# Reading a minibinder's interface with a DUF4142 protein

The surface this binder covers on its target, a DUF4142 domain-containing protein from *Asticcacaulis*, is largely helical, with aromatic and aliphatic side chains set among polar ones.

Target: MFMSPHNLTALLSNALPFPAAHKFNRSLTGAQFAARASMLNGCAIKLHRLAIERSSRAEVRDYARQMAEAHIWTAEALLTSVQSTHLHVELYQQPDDRHHRRLEALNLVALPDFDYDYIDAQNRLYMELIVLSEQYIETGADKALAFFATNTLSYLSHHLQQFAPLAGADCQ

Starting 64-residue minibinder: MKIELDEEDIQALKDLFPFHLRFQLRENGLGGKTSEEVRALAQELIPTEAFENFVSSIVDYLDR

The predicted pose of the binder on its target:
């Protein structure tokens, strides 16, 4: 019945799927990467702000506050990186219809289940950003954007590994 | 294929460095600095091995 801390940590680590390192067949332009990264990053800000408002657990609210701040910094880093490439691209943070509907659905989740669904929504969104960043690193031409994508990939992957237990814990 | 860095590449990495530094500070319990404080610290660290280690991390990953 009892799981050791070591076994529980291993189980939670194995429960987080990451895409295998994989060669992408389709290239991604710098403008395509930047536009979609900006939109997904904006979705992340809104997602974390919703958790700040809705979660009854201080631990989750503190996490969400830190992550919302991190994504605000990421938006600034993306703009700076785009400026060094001389690309002509408009960076919009508004969610597309699909992500907007996901955010609205999360807002309707009953409070006892909210934190689990919030972390699940975060993980799905971060997987989109990770896959997008890996695609650009593999296929993209602009070095400044590849530097940005590599930095972003590193910190998102780190956070996925650290925060999976929040979704499964009994807490107040 | 090995990444070669020209002067524009180094400048792009210098421009990115404050965001890396802000992340590292937070991960080590040293968050709470303003954007101005982080940028000032980044400028002080750019001539040091802290920046060189950041650059190596990025390049090593891209060269994998």
């Amino acid at each position: 019945m009892f799981m050791s801390p070591h076994n529980l940590t291993a189980l939670l680590s194995n429960a987080l799927p990451f895409p295998a390192a994989h060669k992408f067949n389709r290239s991604l332009t710098g403008a395509q990467f930047a536009a979609r990264a900006s939109m997904l990053n904006g979705c992340a800000i809104k997602l974390h702000r919703l958790a700040i408002e809705r979660s009854s657990r201080a631990e989750v609210r503190d996490y969400a506050r830190q992550m919302a701040e991190a994504h605000i910094w990421t938006a600034e880093a993306l703009l700076t990186s785009v400026q060094s490439t001389h690309l002509h691209v408009e960076l919009y943070q508004q969610p597309d219809d699909r992500h907007h509907r996901r955010l609205e659905a999360l807002n309707l989740v009953a409070l006892p289940d909210f934190d689990y669904d919030y972390i699940d929504a975060q993980n799905r969104l971060y997987m989109e950003l990770i896959v997008l960043s890996e695609q650009y690193i593999e296929t993209g031409a602009d070095k400044a954007l590849a530097f940005f994508a590599t930095n972003t990939l590193s910190y998102l992957s780190h956070h996925l590994q650290q925060f999976a237990p929040l979704a499964g814990a009994d807490c107040q | 294929m090995k990444i070669e860095l020209d002067e524009e590449d180094i400048q792009a990495l210098k421009d990115l460095f404050p965001f890396h530094l802000r992340f590292q500070l937070r991960e080590n319990g040293l968050g709470g600095k303003t954007s101005e404080e982080v940028r000032a610290l980044a400028q002080e660290l750019i001539p040091t091995e802290a920046f060189e280690n950041f650059v190596s991390s990025i390049v090593d990953y891209l060269d994998r």

Initially, the binder's first and third helices gather around target Phe147, and the first extends to target Trp73 and His158. All structures and binding effects here are computed, not measured. Each mutant is made from the baseline, the best design so far, and its mutations carry forward only if it beats that design.

## R26Q

Binder Arg26, in helix 1, hydrogen-bonds to the backbone of target Gln66. Against the starting baseline, the predicted outcome for R26Q is a gain, and it carries forward. Glutamine only grazes the target, but binder Glu27 gains a hydrogen bond to target His159, and binder Ser35 meets target Trp73. The shorter side chain may let the binder settle better.

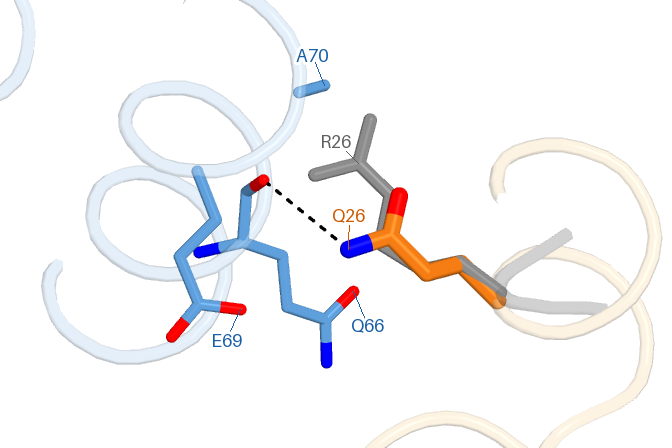
R26Q near target Gln66, Glu69 and Ala70 (blue), with the old side chain (gray) overlaid on the pose of the new (orange). In every panel, a dashed line is a polar contact in that particular model; the discussion ignores those that don't recur across predictions.

## Y61G

Binder Tyr61, in helix 3, lies against target Phe18, Ile137, Thr150 and Leu153. The computed verdict on Y61G is a roughly equivalent binder, so tyrosine stays. Glycine gives up most of that packing, while binder Arg64 picks up target Phe18, perhaps compensating in part.

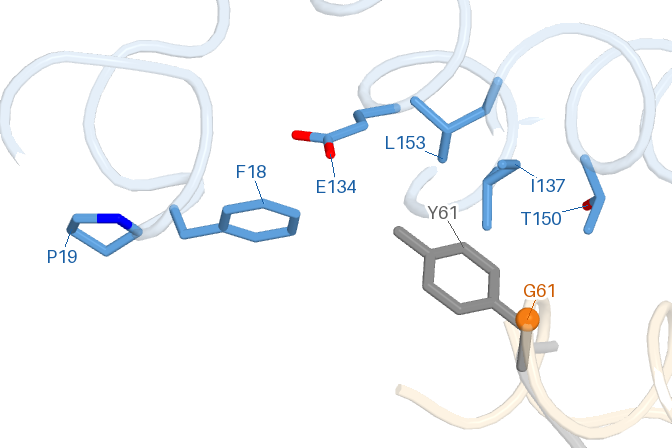
Y61G beside target Phe18, Ile137, Thr150 and Leu153.

## L5M, L16S, F19S and I58N

Binder Leu5, Leu16 and Ile58 surround target Phe147, while binder Phe19 touches target Trp73, Ala77 and Asn151. Together, these mutations make predicted binding far weaker. No reliable pose emerges. Making hydrophobic contacts polar is a plausible cause, though no single mutation is isolated.

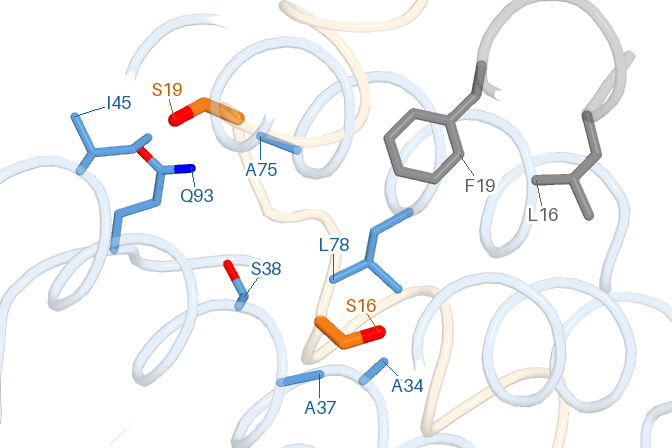
L16S and F19S overlaid on the baseline pose, with target Ala34, Ala37, Ala75 and Leu78.

## I3V, E4R, D15V and L30M

Binder Ile3 touches target Lys143 and Phe147, and binder Glu4 makes a backbone hydrogen bond to that lysine. Binder Asp15 and Leu30 meet target Thr80 and Met3, respectively. Applied to the baseline, this set disfavors modelled binding. Arg4 and Val15 keep their partners, Val3 disengages, and Met30 shifts to target Leu8. Binder Arg22 also loses its salt bridge to target Glu69, which may contribute.

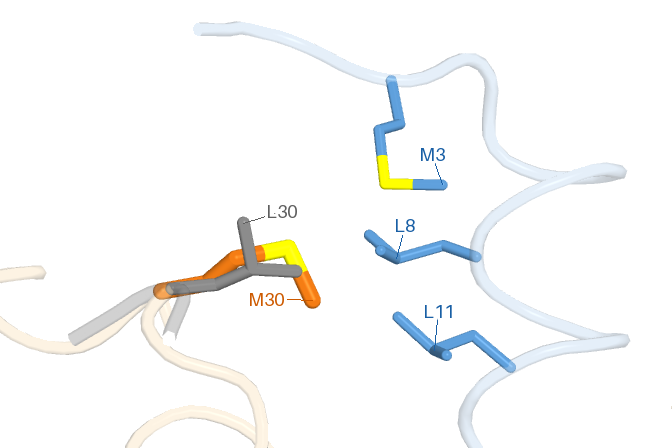
L30M among target Met3, Leu8 and Leu11.

## E27L

Binder Glu27, in helix 1, hydrogen-bonds to target His158 and His159. Set against the baseline, E27L is predicted to be a weaker binder. Leucine rests against those histidines and target Tyr155, but its side chain cannot hydrogen-bond, and packing apparently fails to make up the difference.

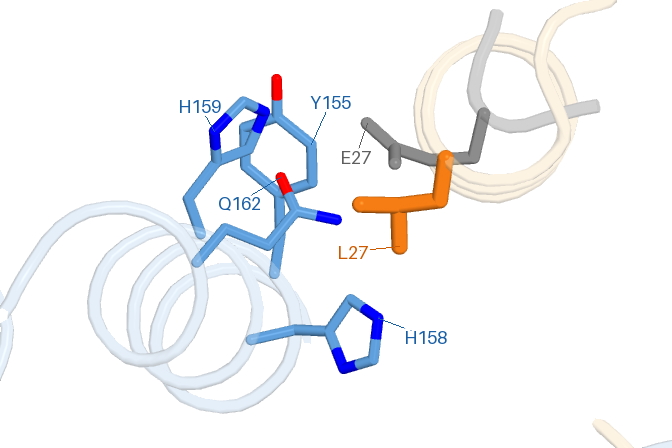
E27L facing target Tyr155, His158 and His159.

## L13K

Binder Leu13, in helix 1, presses against target Phe147. The predicted outcome for L13K is a large loss relative to the baseline. The binder can no longer be placed confidently, probably because burying a charge in this hydrophobic cluster is costly.

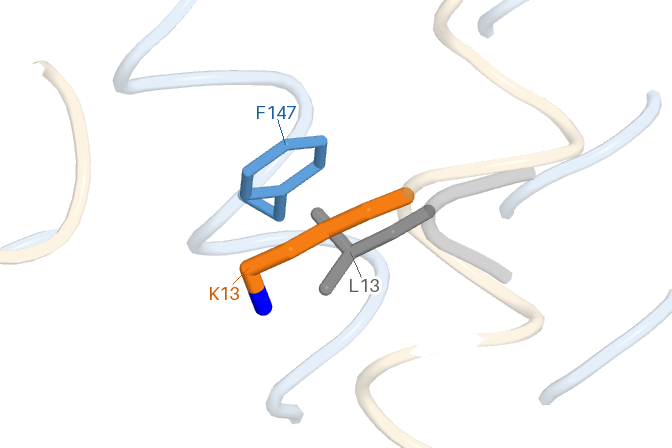
L13K next to target Phe147.

## F19S, E49Y, F54T and I58V

Binder Phe19 contacts target Trp73. In helix 3, Glu49 skims target Thr9, Phe54 touches target Leu16, and Ile58 reaches target Leu16, Phe147, Thr150 and Asn151. The computed verdict is a severely impaired binder. Its pose is uncertain, possibly because smaller side chains at 19, 54 and 58 leave gaps.

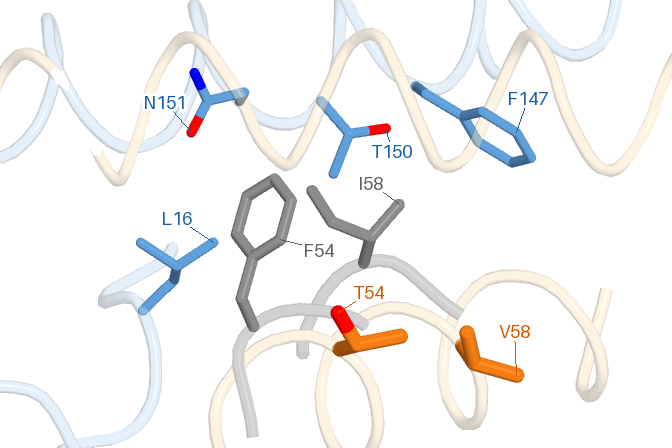
I58V and F54T overlaid on the baseline pose, with target Leu16, Phe147, Thr150 and Asn151.

## L13Y, L45F, F54S and I58L

Binder Leu13 and Ile58 contact target Phe147, while binder Leu45 and Phe54 meet target Leu8 and Leu16, respectively. These mutations make expected binding much weaker. Without a trustworthy pose, crowding at 13 or 45 and a cavity at 54 remain guesses.

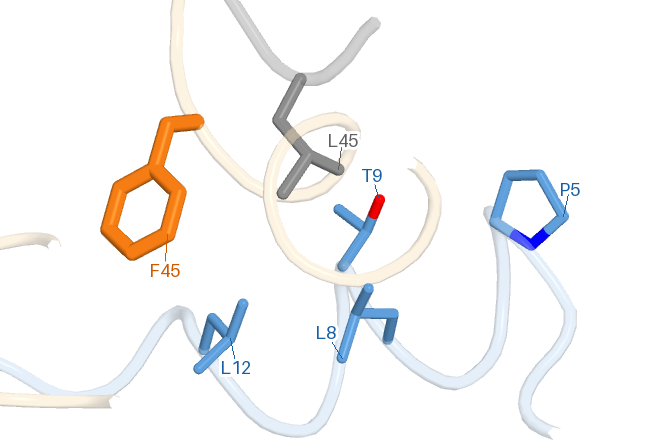
L45F overlaid on the baseline pose, near target Pro5, Leu8, Thr9 and Leu12.

## L16R

The binder's Leu16, in helix 1, nestles against target Phe147 and Phe148. L16R strongly disfavors predicted binding. Arginine touches target Ala77 and Phe148 and hydrogen-bonds to target Ser81, but leaves Phe147. The new bond probably cannot repay lost packing and a charge in nonpolar surroundings.

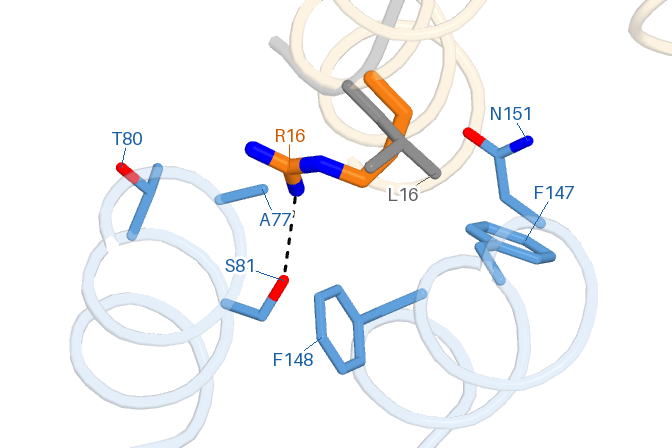
L16R among target Ala77, Ser81, Phe147 and Phe148.

## A12L, L21F, L45I and E49G

Binder Ala12 sits against target Ala144 and Phe147. Binder Leu21 and Leu45 touch target Leu12 and Leu8, respectively, and binder Glu49 brushes target Thr9. Compared with the baseline, this mutant is a far weaker binder in the prediction. Positions 12, 21 and 45 keep their partners, although binder Ile58 leaves target Leu16. The contacts do not readily explain so large a loss.

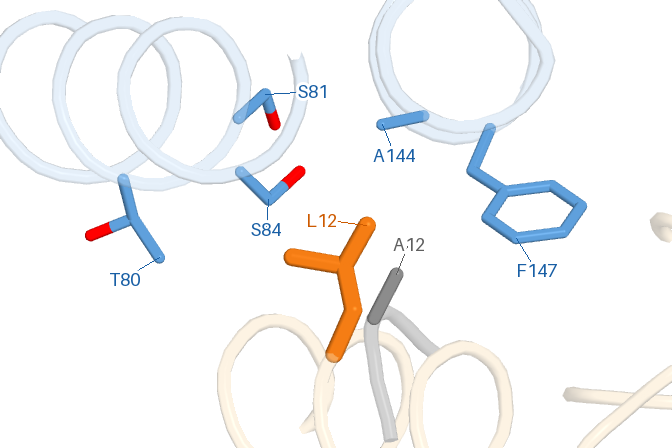
A12L near target Ser84, Ala144 and Phe147.

## L16M, E27N, L41F and A50G

Binder Leu16 contacts target Phe147 and Phe148, and binder Glu27 hydrogen-bonds to target His158 and His159. Binder Leu41 and Ala50 touch target Leu8 and Leu12, respectively. The modelled outcome is a loss. Met16 slips off Phe147, Asn27 loses the bond to His158, and Gly50 makes little contact. These changes may outweigh new hydrogen bonds elsewhere.

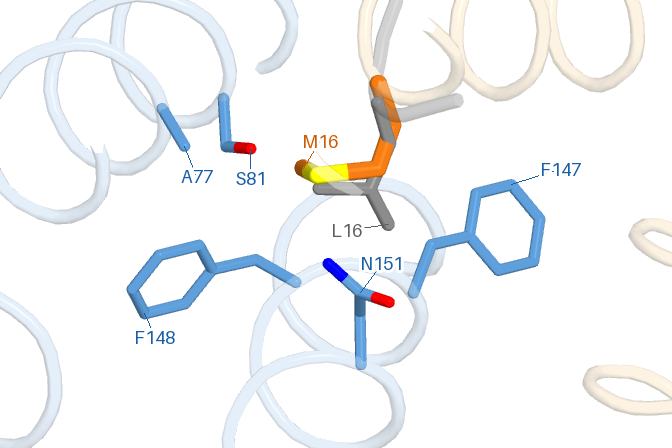
L16M beside target Ala77, Phe147 and Phe148.

## Q24F, Q26R, E49N and F54V

Binder Gln24 and Phe54 rest on target Leu12 and Leu16, respectively, while binder Gln26 and Glu49 skim the surface. The computed verdict is a greatly impaired binder. Phe24 and Arg26 both make contacts, but Val54 disengages, and binder Ser35 leaves target Trp73. Undoing R26Q may contribute, though its share is unknown.

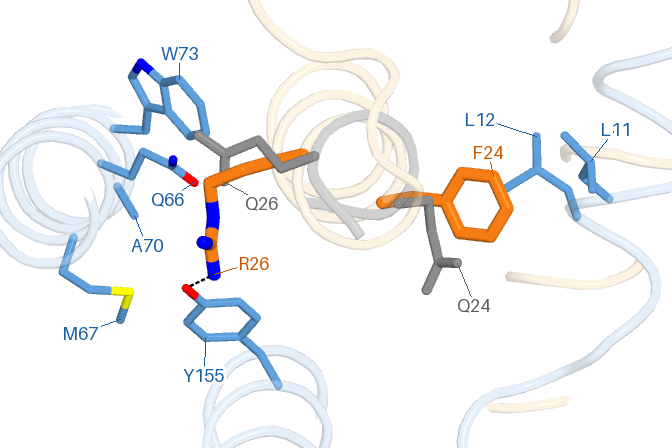
Q26R and Q24F with target Leu11, Leu12, Gln66 and Trp73.

## R22K

Binder Arg22, in helix 1, forms a salt bridge with target Glu69 and leans on target Trp73. R22K makes predicted binding stronger and joins R26Q in the baseline. Lysine preserves those interactions and adds packing against Glu69, suggesting that the same charge fits better on a slimmer side chain.

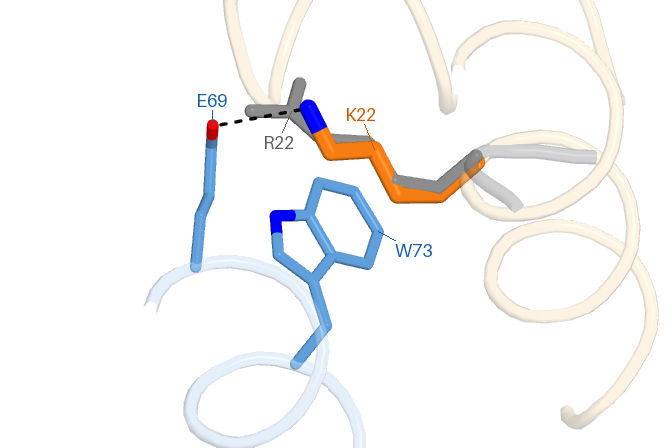
R22K beside target Glu69 and Trp73.

## L62A

Binder Leu62, in helix 3, covers target Ile137, Ala146 and Phe147. Applied to the new baseline, L62A disfavors computed binding. Alanine scarcely reaches Ile137, and binder Leu5 also loses Phe147, so leucine's bulk probably supports the surrounding cluster.

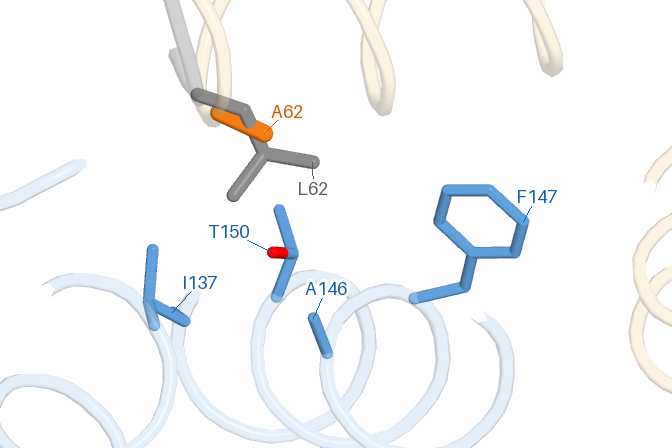
L62A facing target Ile137, Ala146 and Phe147.

## D15N, F19Y, L30Y and F54W

Binder Phe19 lies against target Trp73, Glu76 and Ala77. The other binder residues make only glancing contact: Asp15 with target Thr80, Leu30 with target Met3 and Leu11, and Phe54 with target Leu16 and Asn151. This mutant is predicted to be a stronger binder than the baseline, and all four mutations carry forward.

Tyr19 keeps its packing and hydrogen-bonds to Thr80, Tyr30 settles onto Met3 and Leu11, and Trp54 hydrogen-bonds to Asn151. Asn15 remains peripheral. Aromatic rings bearing polar groups seem to suit this mixed surface, but the credit cannot be divided.

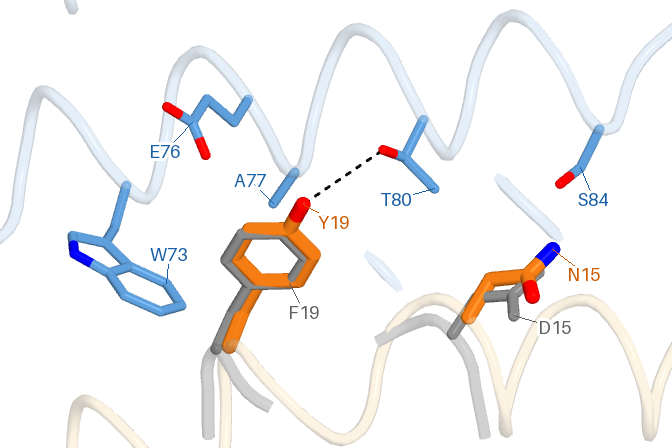
F19Y and D15N with target Trp73, Glu76, Thr80 and Ser84.

## L5D, L21N, Y61F and R64E

Binder Leu5, Leu21 and Arg64 touch target Phe147, Leu12 and Ala21, respectively. Binder Tyr61 supplements its packing with a hydrogen bond to the backbone of target Pro19. The predicted outcome is a large loss. No dependable pose remains; placing aspartate beside Phe147 is one possible cause among several.

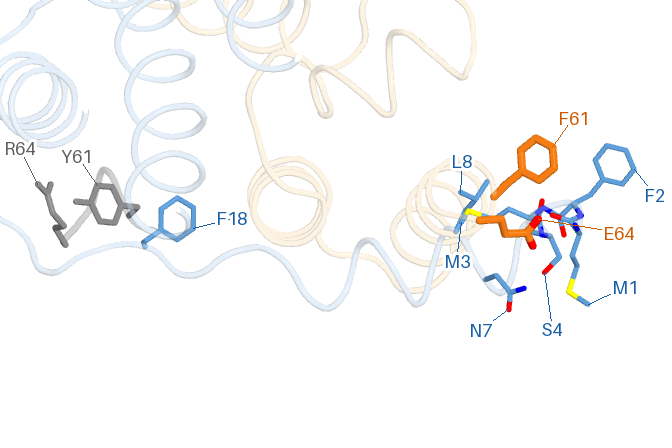
Y61F and R64E overlaid on the baseline pose, with target Met1, Phe2, Met3 and Phe18.

## P18V, K22R, R39K and W54F

Binder Pro18 grazes target Trp73. Binder Lys22 and Arg39 form salt bridges with target Glu69 and Glu76, respectively, and binder Trp54 hydrogen-bonds to target Asn151. The computed verdict is an impaired binder. Arg22 and Phe54 still touch the target, but those salt bridges and that hydrogen bond disappear, a likely source of the decline.

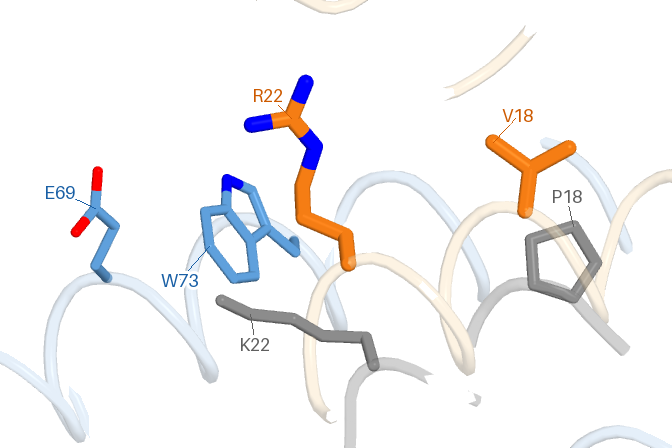
K22R and P18V near target Glu69 and Trp73.

## What this target wants

The best design carries D15N, F19Y, R22K, R26Q, L30Y and F54W. It is predicted to bind far better than the start, with a confidently modelled interface.

Final sequence: MKIELDEEDIQALKNLFPYHLKFQLQENGYGGKTSEEVRALAQELIPTEAFENWVSSIVDYLDR

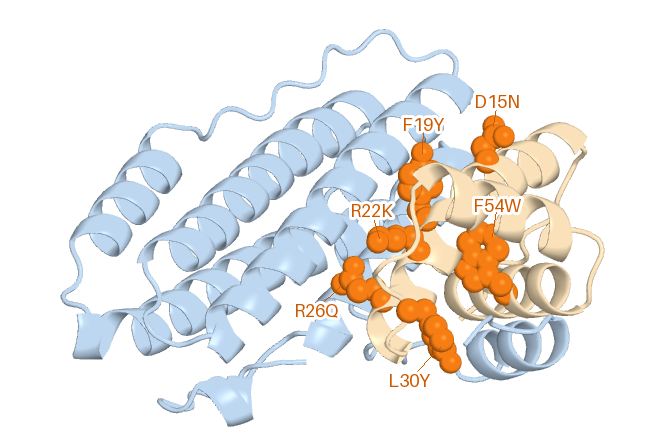
The final complex, with the target pale blue, the binder pale orange and side chains that differ from the start as orange spheres.

The predictions favor a hydrophobic cluster around target Phe147, built from binder Leu5, Ala12, Leu13, Leu16, Ile58 and Leu62. Single mutations directly support leucine at 13, 16 and 62, whereas nearby Tyr61 appears dispensable despite its contacts.

Elsewhere on the binder, they favor lysine at 22 for target Glu69, glutamine over arginine at 26, and a hydrogen-bonding glutamate at 27 for target His158 and His159. Polar aromatics at 19, 30 and 54 are supported only as a group, together with Asn15.

They argue against positive charge at 13 or 16, trimming 62 to alanine, and trading the hydrogen bonds at 27 for hydrophobic packing. Small polar residues at 19 and 54 also look risky, though that evidence comes only from combined mutations.